A tryptophan in a helix of the target is the most distinctive residue of this site, with a proline-containing loop nearby and a helical stretch bearing several charged side chains. The target is a type I restriction enzyme endonuclease domain-containing protein from Dialister, possibly just one domain of it, and the binder is a 112-residue nanobody.

Target sequence: MVANPNDIRQEYEELQRLAEAMTKEEKRFSREGFENEDELAVYDILVYKKGLTPGDIKKIKQCAKDITAVIRKKLLEMDHWKEKEQTREDMKYAIRNTLAPDVPESYDWDDVQHLTQRLYEHAYRHY

Starting nanobody: EVQLVESGGGLVQAGGSLRLSCVASGINISNLFLAWYRQPPGNERDWVATIGPVKTWYADSVKGRFTVSRDNAKNTLYLQMNSLEPEDTATYYCWDYKHRIWGQGTLVTVSS

This is the structural model for those sequences.
């Protein structure tokens, strides 16, 4: 018995959706509630102090998503950004502006400056 | 041209208060990260406080005594210094993280 072509296509599409969902759940970025590896990478940089509360972790996770988004936005806005000091500093300033308002209370200004530099270096090497 | 000009420094007795001003020209300070630093005689510049668009940060040595604020209409950054101690003696500078410029400084001397 030959199945209807539309039925086969629907079954294939459903199996594809299930496989994609299972793959996302198995990856660490998905288990941590992120959409991709880039967000997880930023999160791992941000979680550098011990003794963080669950509320601190929540803030850091949202901050990781926001920083990833602002880096991507700047990459679209700044052609050849690594070649000019001004665009390199604009990237660093954008990272600081996104990071500083949302860090946990236990992160002081030295922490913000340190993390800004590390996130900038991550962006420089990764993108 | 972007400039930062500090004022309000002077001689004050220990326990006293003083308010410093940093007037900006050539830029709008309303959404900038700005800081106060100080340089005690014969020493390096030390961070005092930073104000961003929504948060402020203070060095442990000044928490509870110093308050940083911003007046967008006057394009001016302030540092209110209360309960002054002799170790607060320094030249105070404002700093703009975006344009990476310093002011000229204003001297504060706290006598015992």
């Amino acid at each position: 018995m030959v199945a209807n072509p539309n039925d086969i296509r629907q079954e294939y599409e459903e199996l594809q959706r299930l496989a994609e969902a299972m793959t996302k759940e198995e990856k660490r970025f998905s288990r941590e509630g992120f959409e991709n590896e880039d967000e997880l990478a930023v999160y791992d940089i941000l979680v550098y102090k011990k003794g963080l509360t669950p509320g601190d972790i929540k803030k850091i996770k949202q901050c990781a998503k926001d920083i990833t988004a602002v880096i991507r936005k700047k990459l679209l806005e700044m052609d050849h950004w690594k070649e000019k000091e001004q665009t390199r500093e604009d990237m660093k300033y954008a990272i600081r502006n996104t990071l500083a308002p949302d860090v946990p209370e236990s992160y002081d200004w030295d922490d913000v400056q340190h993390l800004t530099q590390r996130l900038y270096e991550h962006a420089y090497r990764h993108y | 041209e972007v400039q930062l000009v500090e004022s309000g420094g002077g001689l004050v007795q220990a326990g006293g208060s003083l308010r410093l001003s940093c007037v900006a020209s050539g830029i709008n300070i309303s959404n900038l990260f700005l800081a106060w630093y100080r340089q005690p005689p014969g020493n390096e510049r030390d961070w005092v406080a930073t104000i961003g668009p929504v948060k402020t940060w203070y060095a442990d040595s000044v928490k509870g005594r110093f308050t940083v604020s911003r007046d967008n209409a006057k394009n001016t950054l302030y540092l209110q210094m209360n309960s002054l101690e002799p170790e607060d003696t320094a030249t105070y500078y404002c700093w703009d993280y975006k344009h990476r410029i310093w002011g000229q400084g204003t001297l504060v001397t706290v006598s015992s």

All structures and binding effects here are a prediction model's best guesses, and none were measured. Numbering runs sequentially along each chain, without any antibody scheme.

In the starting model, the binder's F33 (CDR1), W47 (framework), T50 and W57 (CDR2) and Y97 (CDR3) gathered around target W109. Binder V54 and K55 met the loop at target P101, while binder K98 and R100 reached target Y93, E85 and E89. Every replacement below is in the nanobody, and each variant was compared with the baseline, the best design up to that point.

For F33V, predicted binding deteriorated sharply relative to the baseline. F33 had rested against target N97, A100 and W109, and with valine the model could not place the nanobody reliably. A short, β-branched side chain probably cannot reach across that surface.

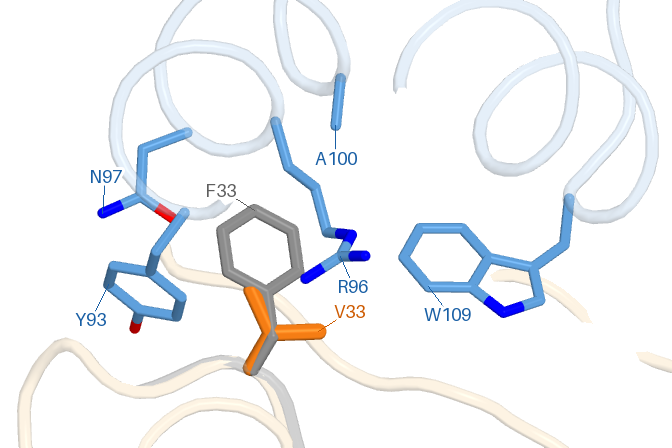
F33V beside target N97, A100 and W109, with the old side chain in gray, the new one in orange and target residues in blue. The close-ups each come from a single predicted structure, whose polar contacts are dashed; only those that persist from model to model count as bonds in the text.

The modelled grip of the K55V variant loosened greatly. In CDR2, K55 had lain along target P101 and hydrogen-bonded to the backbone of V103. Valine is much shorter and has no side-chain donor, which may be why no dependable binding mode emerged.

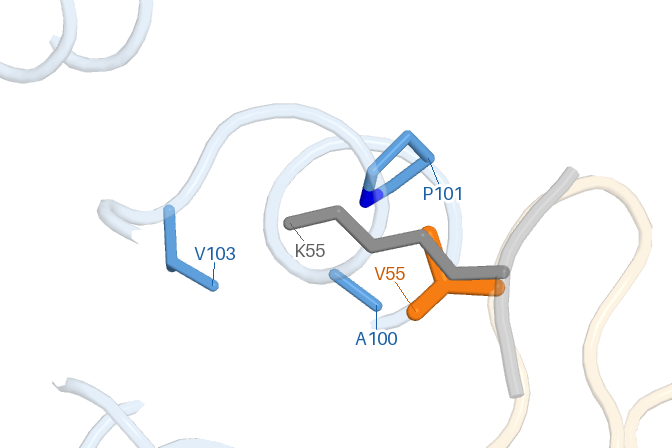
K55V with target A100, P101 and V103.

R100N came out as affinity-lowering in the prediction. The CDR3 arginine had formed a salt bridge with target E85 and leaned on E89, whereas asparagine kept no consistent contact with the target. It presumably lacked both the length and the charge to engage those glutamates.

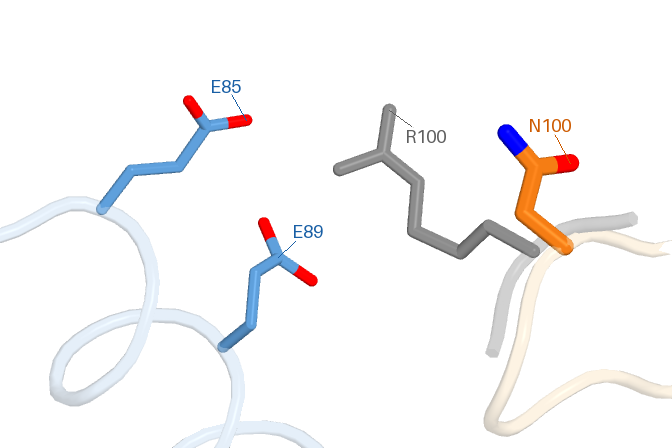
R100N with target E85 and E89.

Were the binder to take on L32V/Y97V, the expected result would be a large loss of binding. L32 had only grazed target Y93, but Y97 had sat against R96 and W109 and hydrogen-bonded to the latter. The variant's placement was uncertain. Losing the tyrosine looks like the bigger disruption, although a double replacement cannot establish that.

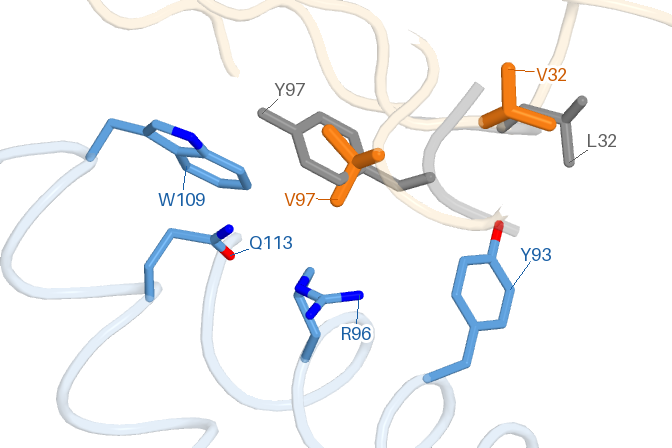
L32V/Y97V with target Y93, R96 and W109.

With K55L, computed binding fell far below the baseline, and the model settled on no trustworthy complex. Leucine reaches further than valine and could in principle cover target P101, but it cannot reproduce lysine's hydrogen bond to the V103 backbone. Hydrophobic contact alone seemed insufficient here.

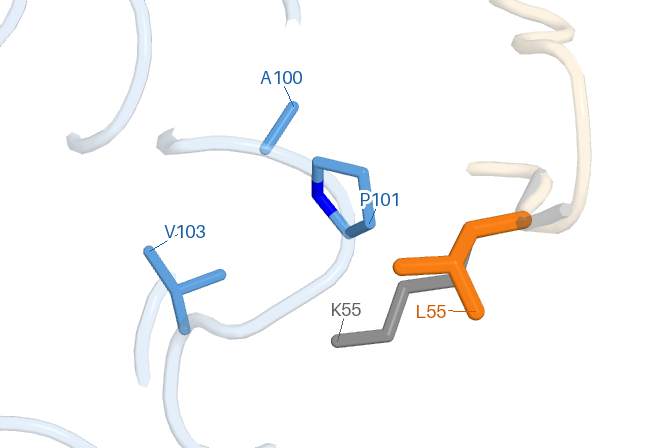
K55L with target A100, P101 and V103.

The predicted hold of the K55W variant also weakened severely. Lysine's contacts with target P101 and V103 gave way to an unresolved binding mode. Tryptophan does have an NH donor, but on a rigid, neutral ring, so I would infer that this loop prefers a flexible, positively charged partner.

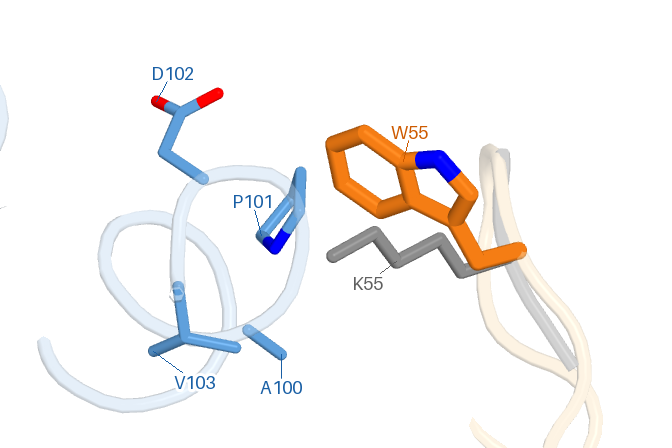
K55W with target A100, P101, D102 and V103.

The model classed Y97L as strongly affinity-lowering. Leucine kept some hydrophobic bulk but gave up the ring and hydroxyl of a residue that had contacted target R96 and hydrogen-bonded to W109. No credible docking remained, suggesting that a generic nonpolar side chain does not suit this spot.

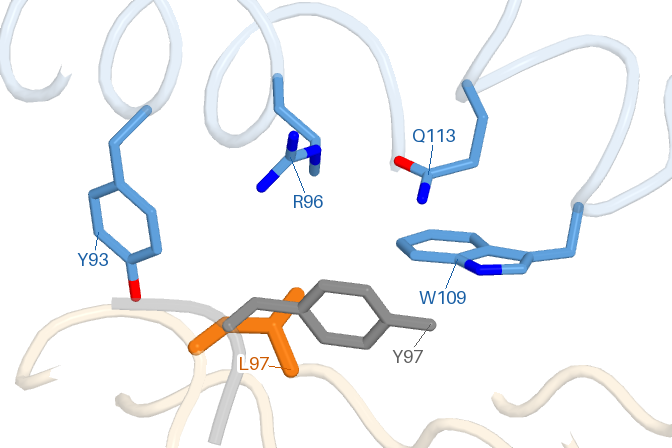
Y97L with target R96, W109 and Q113.

Adopting Y97Q would be expected to cost a great deal of binding. Glutamine can form hydrogen bonds, but it offers no broad aromatic face to target R96 and W109, and the nanobody's position again became uncertain. Neither polarity nor hydrophobicity alone appeared to stand in for tyrosine.

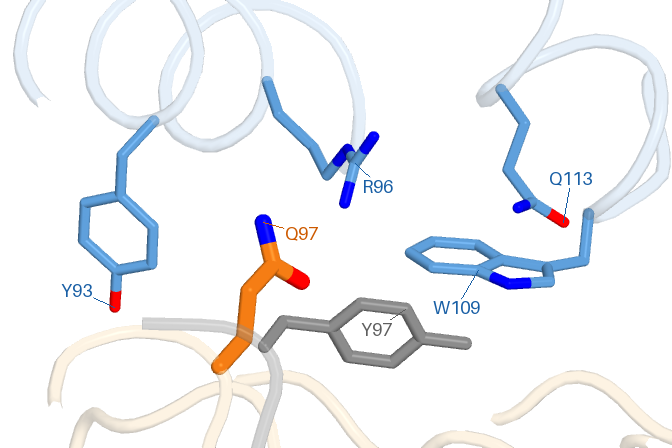
Y97Q with target R96, W109 and Q113.

For L32F, modelled binding dropped steeply. This CDR1 leucine had only brushed target Y93, yet phenylalanine left the complex without a reliable geometry. The contacts do not explain so large an effect, though the bigger ring might disturb the nanobody's own loops.

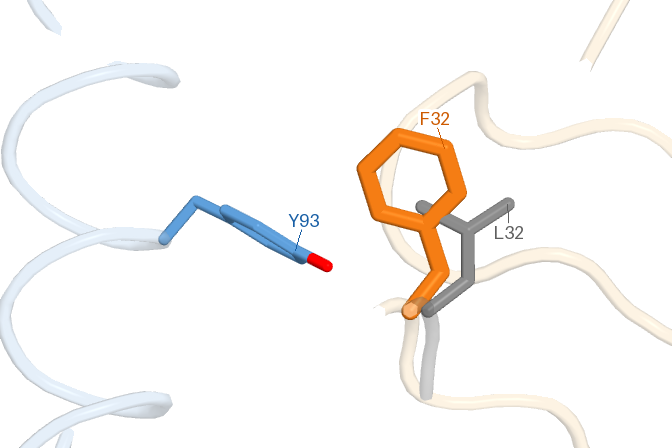
L32F with target Y93.

The R100I variant was predicted to hold the target more loosely. Isoleucine gave up the salt bridge to target E85 and kept only a glancing touch on E89. As with asparagine, a shorter, uncharged side chain seemed a poor match for this acidic patch.

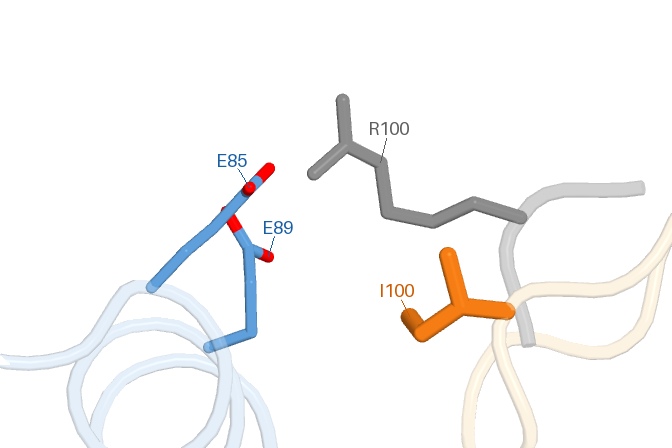
R100I with target E85 and E89.

F33L registered as affinity-enhancing in the model and became the new baseline. Leucine retained the contacts with target A100 and W109 and exchanged N97 for R96. An aromatic ring was therefore not essential, and leucine, one carbon longer than valine, plausibly had the reach that valine lacked.

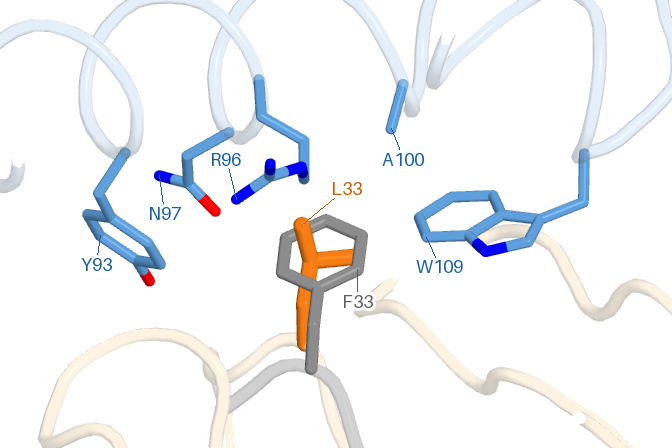
F33L with target R96, N97, A100 and W109.

Adding K55R/K98D brought a further predicted improvement, and both replacements were carried forward. Where K55 had met target P101 and V103, R55 hydrogen-bonded to the backbone of P104, E105 and Y107 and lay against E105. Arginine's several donors are well suited to a run of backbone carbonyls. In CDR3, K98 had rested on target Y93, while D98 only just reached N97.

The rest of the interface shifted too. Binder P53 took over from V54 at target P101, binder W57 gained a hydrogen bond to the Y107 backbone, and binder W95 met target Y93. Binder T50 and Y97 lost their hydrogen bonds to W109. Neither replacement was tested alone, so the gain belongs to the pair.

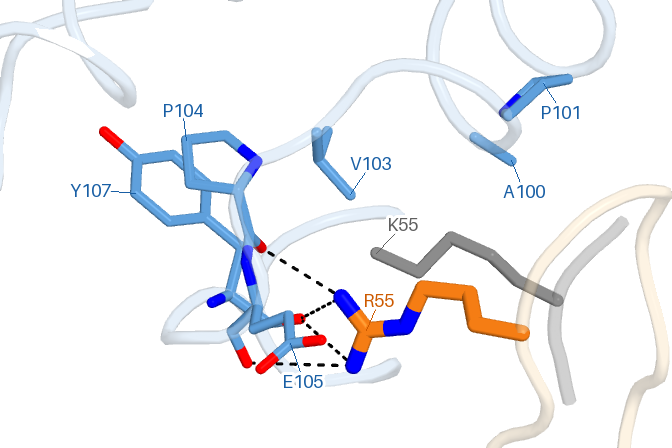
K55R with target P101, V103, P104, E105 and Y107.

With R100K, computed binding deteriorated drastically. In this baseline, R100 lay against target D90 and Y93 and formed a salt bridge with D90. Lysine preserved the charge, yet the model found no convincing placement. Together with the asparagine and isoleucine results, this suggests a need for arginine's full reach and broad guanidinium group.

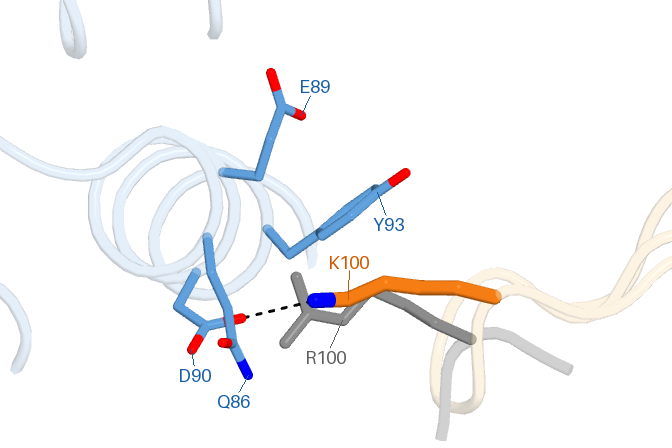
R100K with target E89, D90 and Y93.

The expected grip of the W57G/R100V variant was far weaker. W57 had covered target A100, D108 and W109 and hydrogen-bonded to the Y107 backbone, while R100 had engaged D90 and Y93. The variant shed a large aromatic surface and a salt bridge at once, and it could not be docked with any certainty. The cost of each cannot be separated.

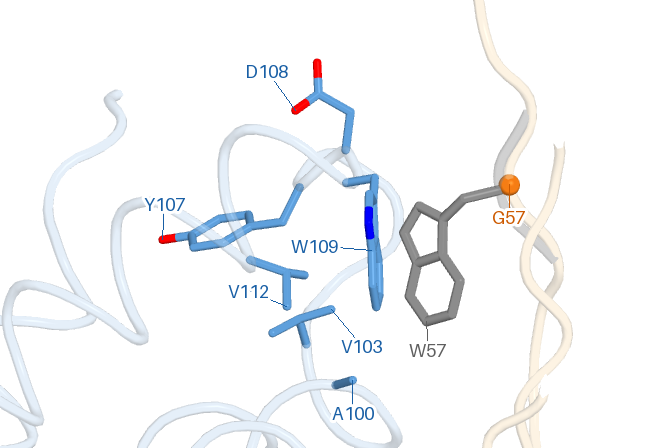
W57G with target A100, Y107, D108 and W109.

L33Y was predicted to enhance affinity and joined the baseline. By this stage L33 touched only target A100, whereas tyrosine spanned R96, A100 and W109, probably because its larger ring filled the space better. Binder T50 regained its hydrogen bond to W109, and V54 replaced P53 at target P101. R55 released the backbone of target P104 and E105 and picked up that of A100.

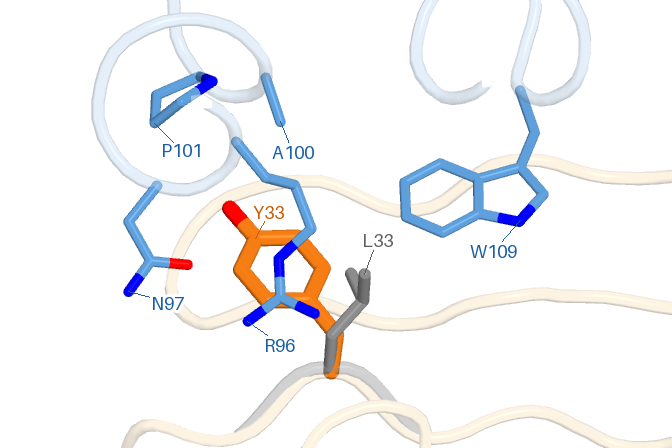
L33Y with target R96, A100 and W109.

Were the binder to take on R55D/Y97F, the modelled result would be a severe loss of binding. R55 had been hydrogen-bonded to the backbone of target A100, P101 and V103, and Y97 to W109. Aspartate cannot donate to backbone carbonyls, and phenylalanine lacks the hydroxyl. Either could account for the poorly defined complex, so this does not prove that the hydroxyl is required.

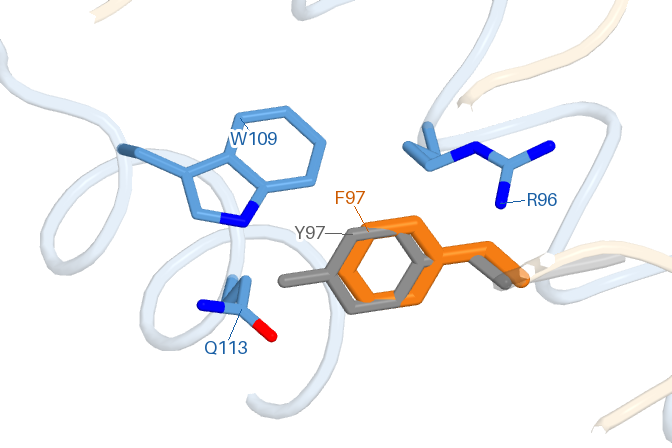
Y97F with target R96, W109 and Q113.

For Y97K/D98N, predicted binding fell steeply, and no reliable arrangement was found. In the baseline, Y97 lay against target W109, while D98 made a salt bridge with target R96 and a backbone hydrogen bond to Y93. The pair removed a ring, neutralized the acid and added a positive charge near R96. Any of these could have contributed.

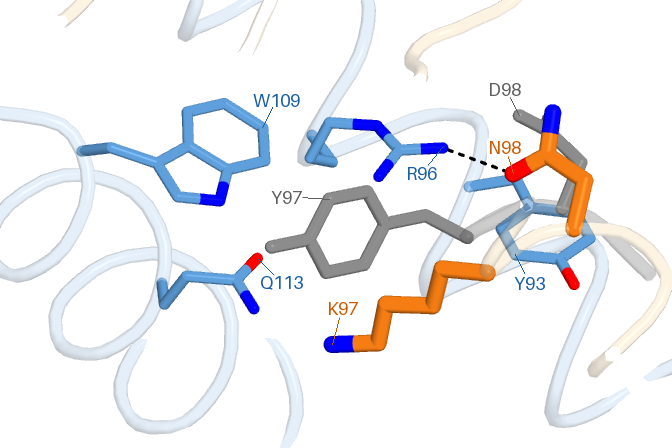
Y97K/D98N with target Y93, R96 and W109.

The computed grip of the D98E variant loosened greatly. Glutamate touched and hydrogen-bonded to target Y93 but did not keep aspartate's salt bridge with R96. Binder Y33 moved from target R96 to N97, binder Y97 gained contact with R96, and binder R100 with E89. The charge was unchanged, so the extra methylene probably put the carboxylate out of position.

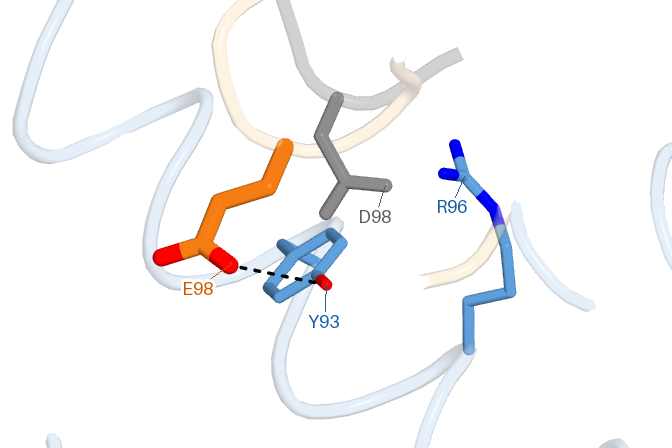
D98E with target Y93 and R96.

The best design overall carried F33Y/K55R/K98D relative to the start. Its predicted binding was far better than the starting nanobody's, and its interface was modelled with confidence.

Final nanobody: EVQLVESGGGLVQAGGSLRLSCVASGINISNLYLAWYRQPPGNERDWVATIGPVRTWYADSVKGRFTVSRDNAKNTLYLQMNSLEPEDTATYYCWDYDHRIWGQGTLVTVSS

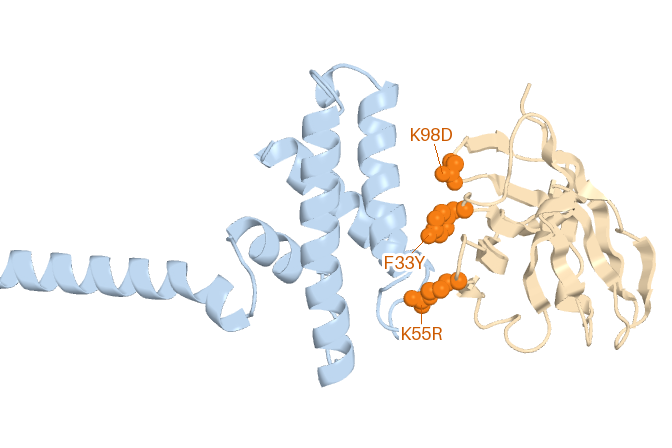
The whole final complex, with the target in pale blue, the binder in pale orange and the side chains that differ from the start as orange spheres.

For this target, the predictions favor a largely aromatic enclosure around W109, formed by binder Y33, W47, W57 and Y97, with hydrogen bonds from T50 and Y97. Position 33 appears to need reach: leucine and tyrosine each improved on their predecessor, while valine fared badly. Position 97 is best left as tyrosine, since leucine and glutamine were each poorly tolerated. The case for W47, T50 and W57 rests mainly on their contacts, as none was replaced alone.

Around that core, the predictions favor specific charged side chains. Position 55 suits a long, cationic donor for the target backbone at A100, P101 and V103, with V54 resting on P101 alongside. Position 98 suits aspartate, paired with target R96, although it arrived together with R55. Position 100 suits arginine, which ended up forming salt bridges with target E85 and E89.

The predictions argue against hydrophobic residues at 55, uncharged ones at 100 and phenylalanine at 32. They also warn against assuming that the same charge is good enough, because R100K and D98E were both expected to lose much of the binding.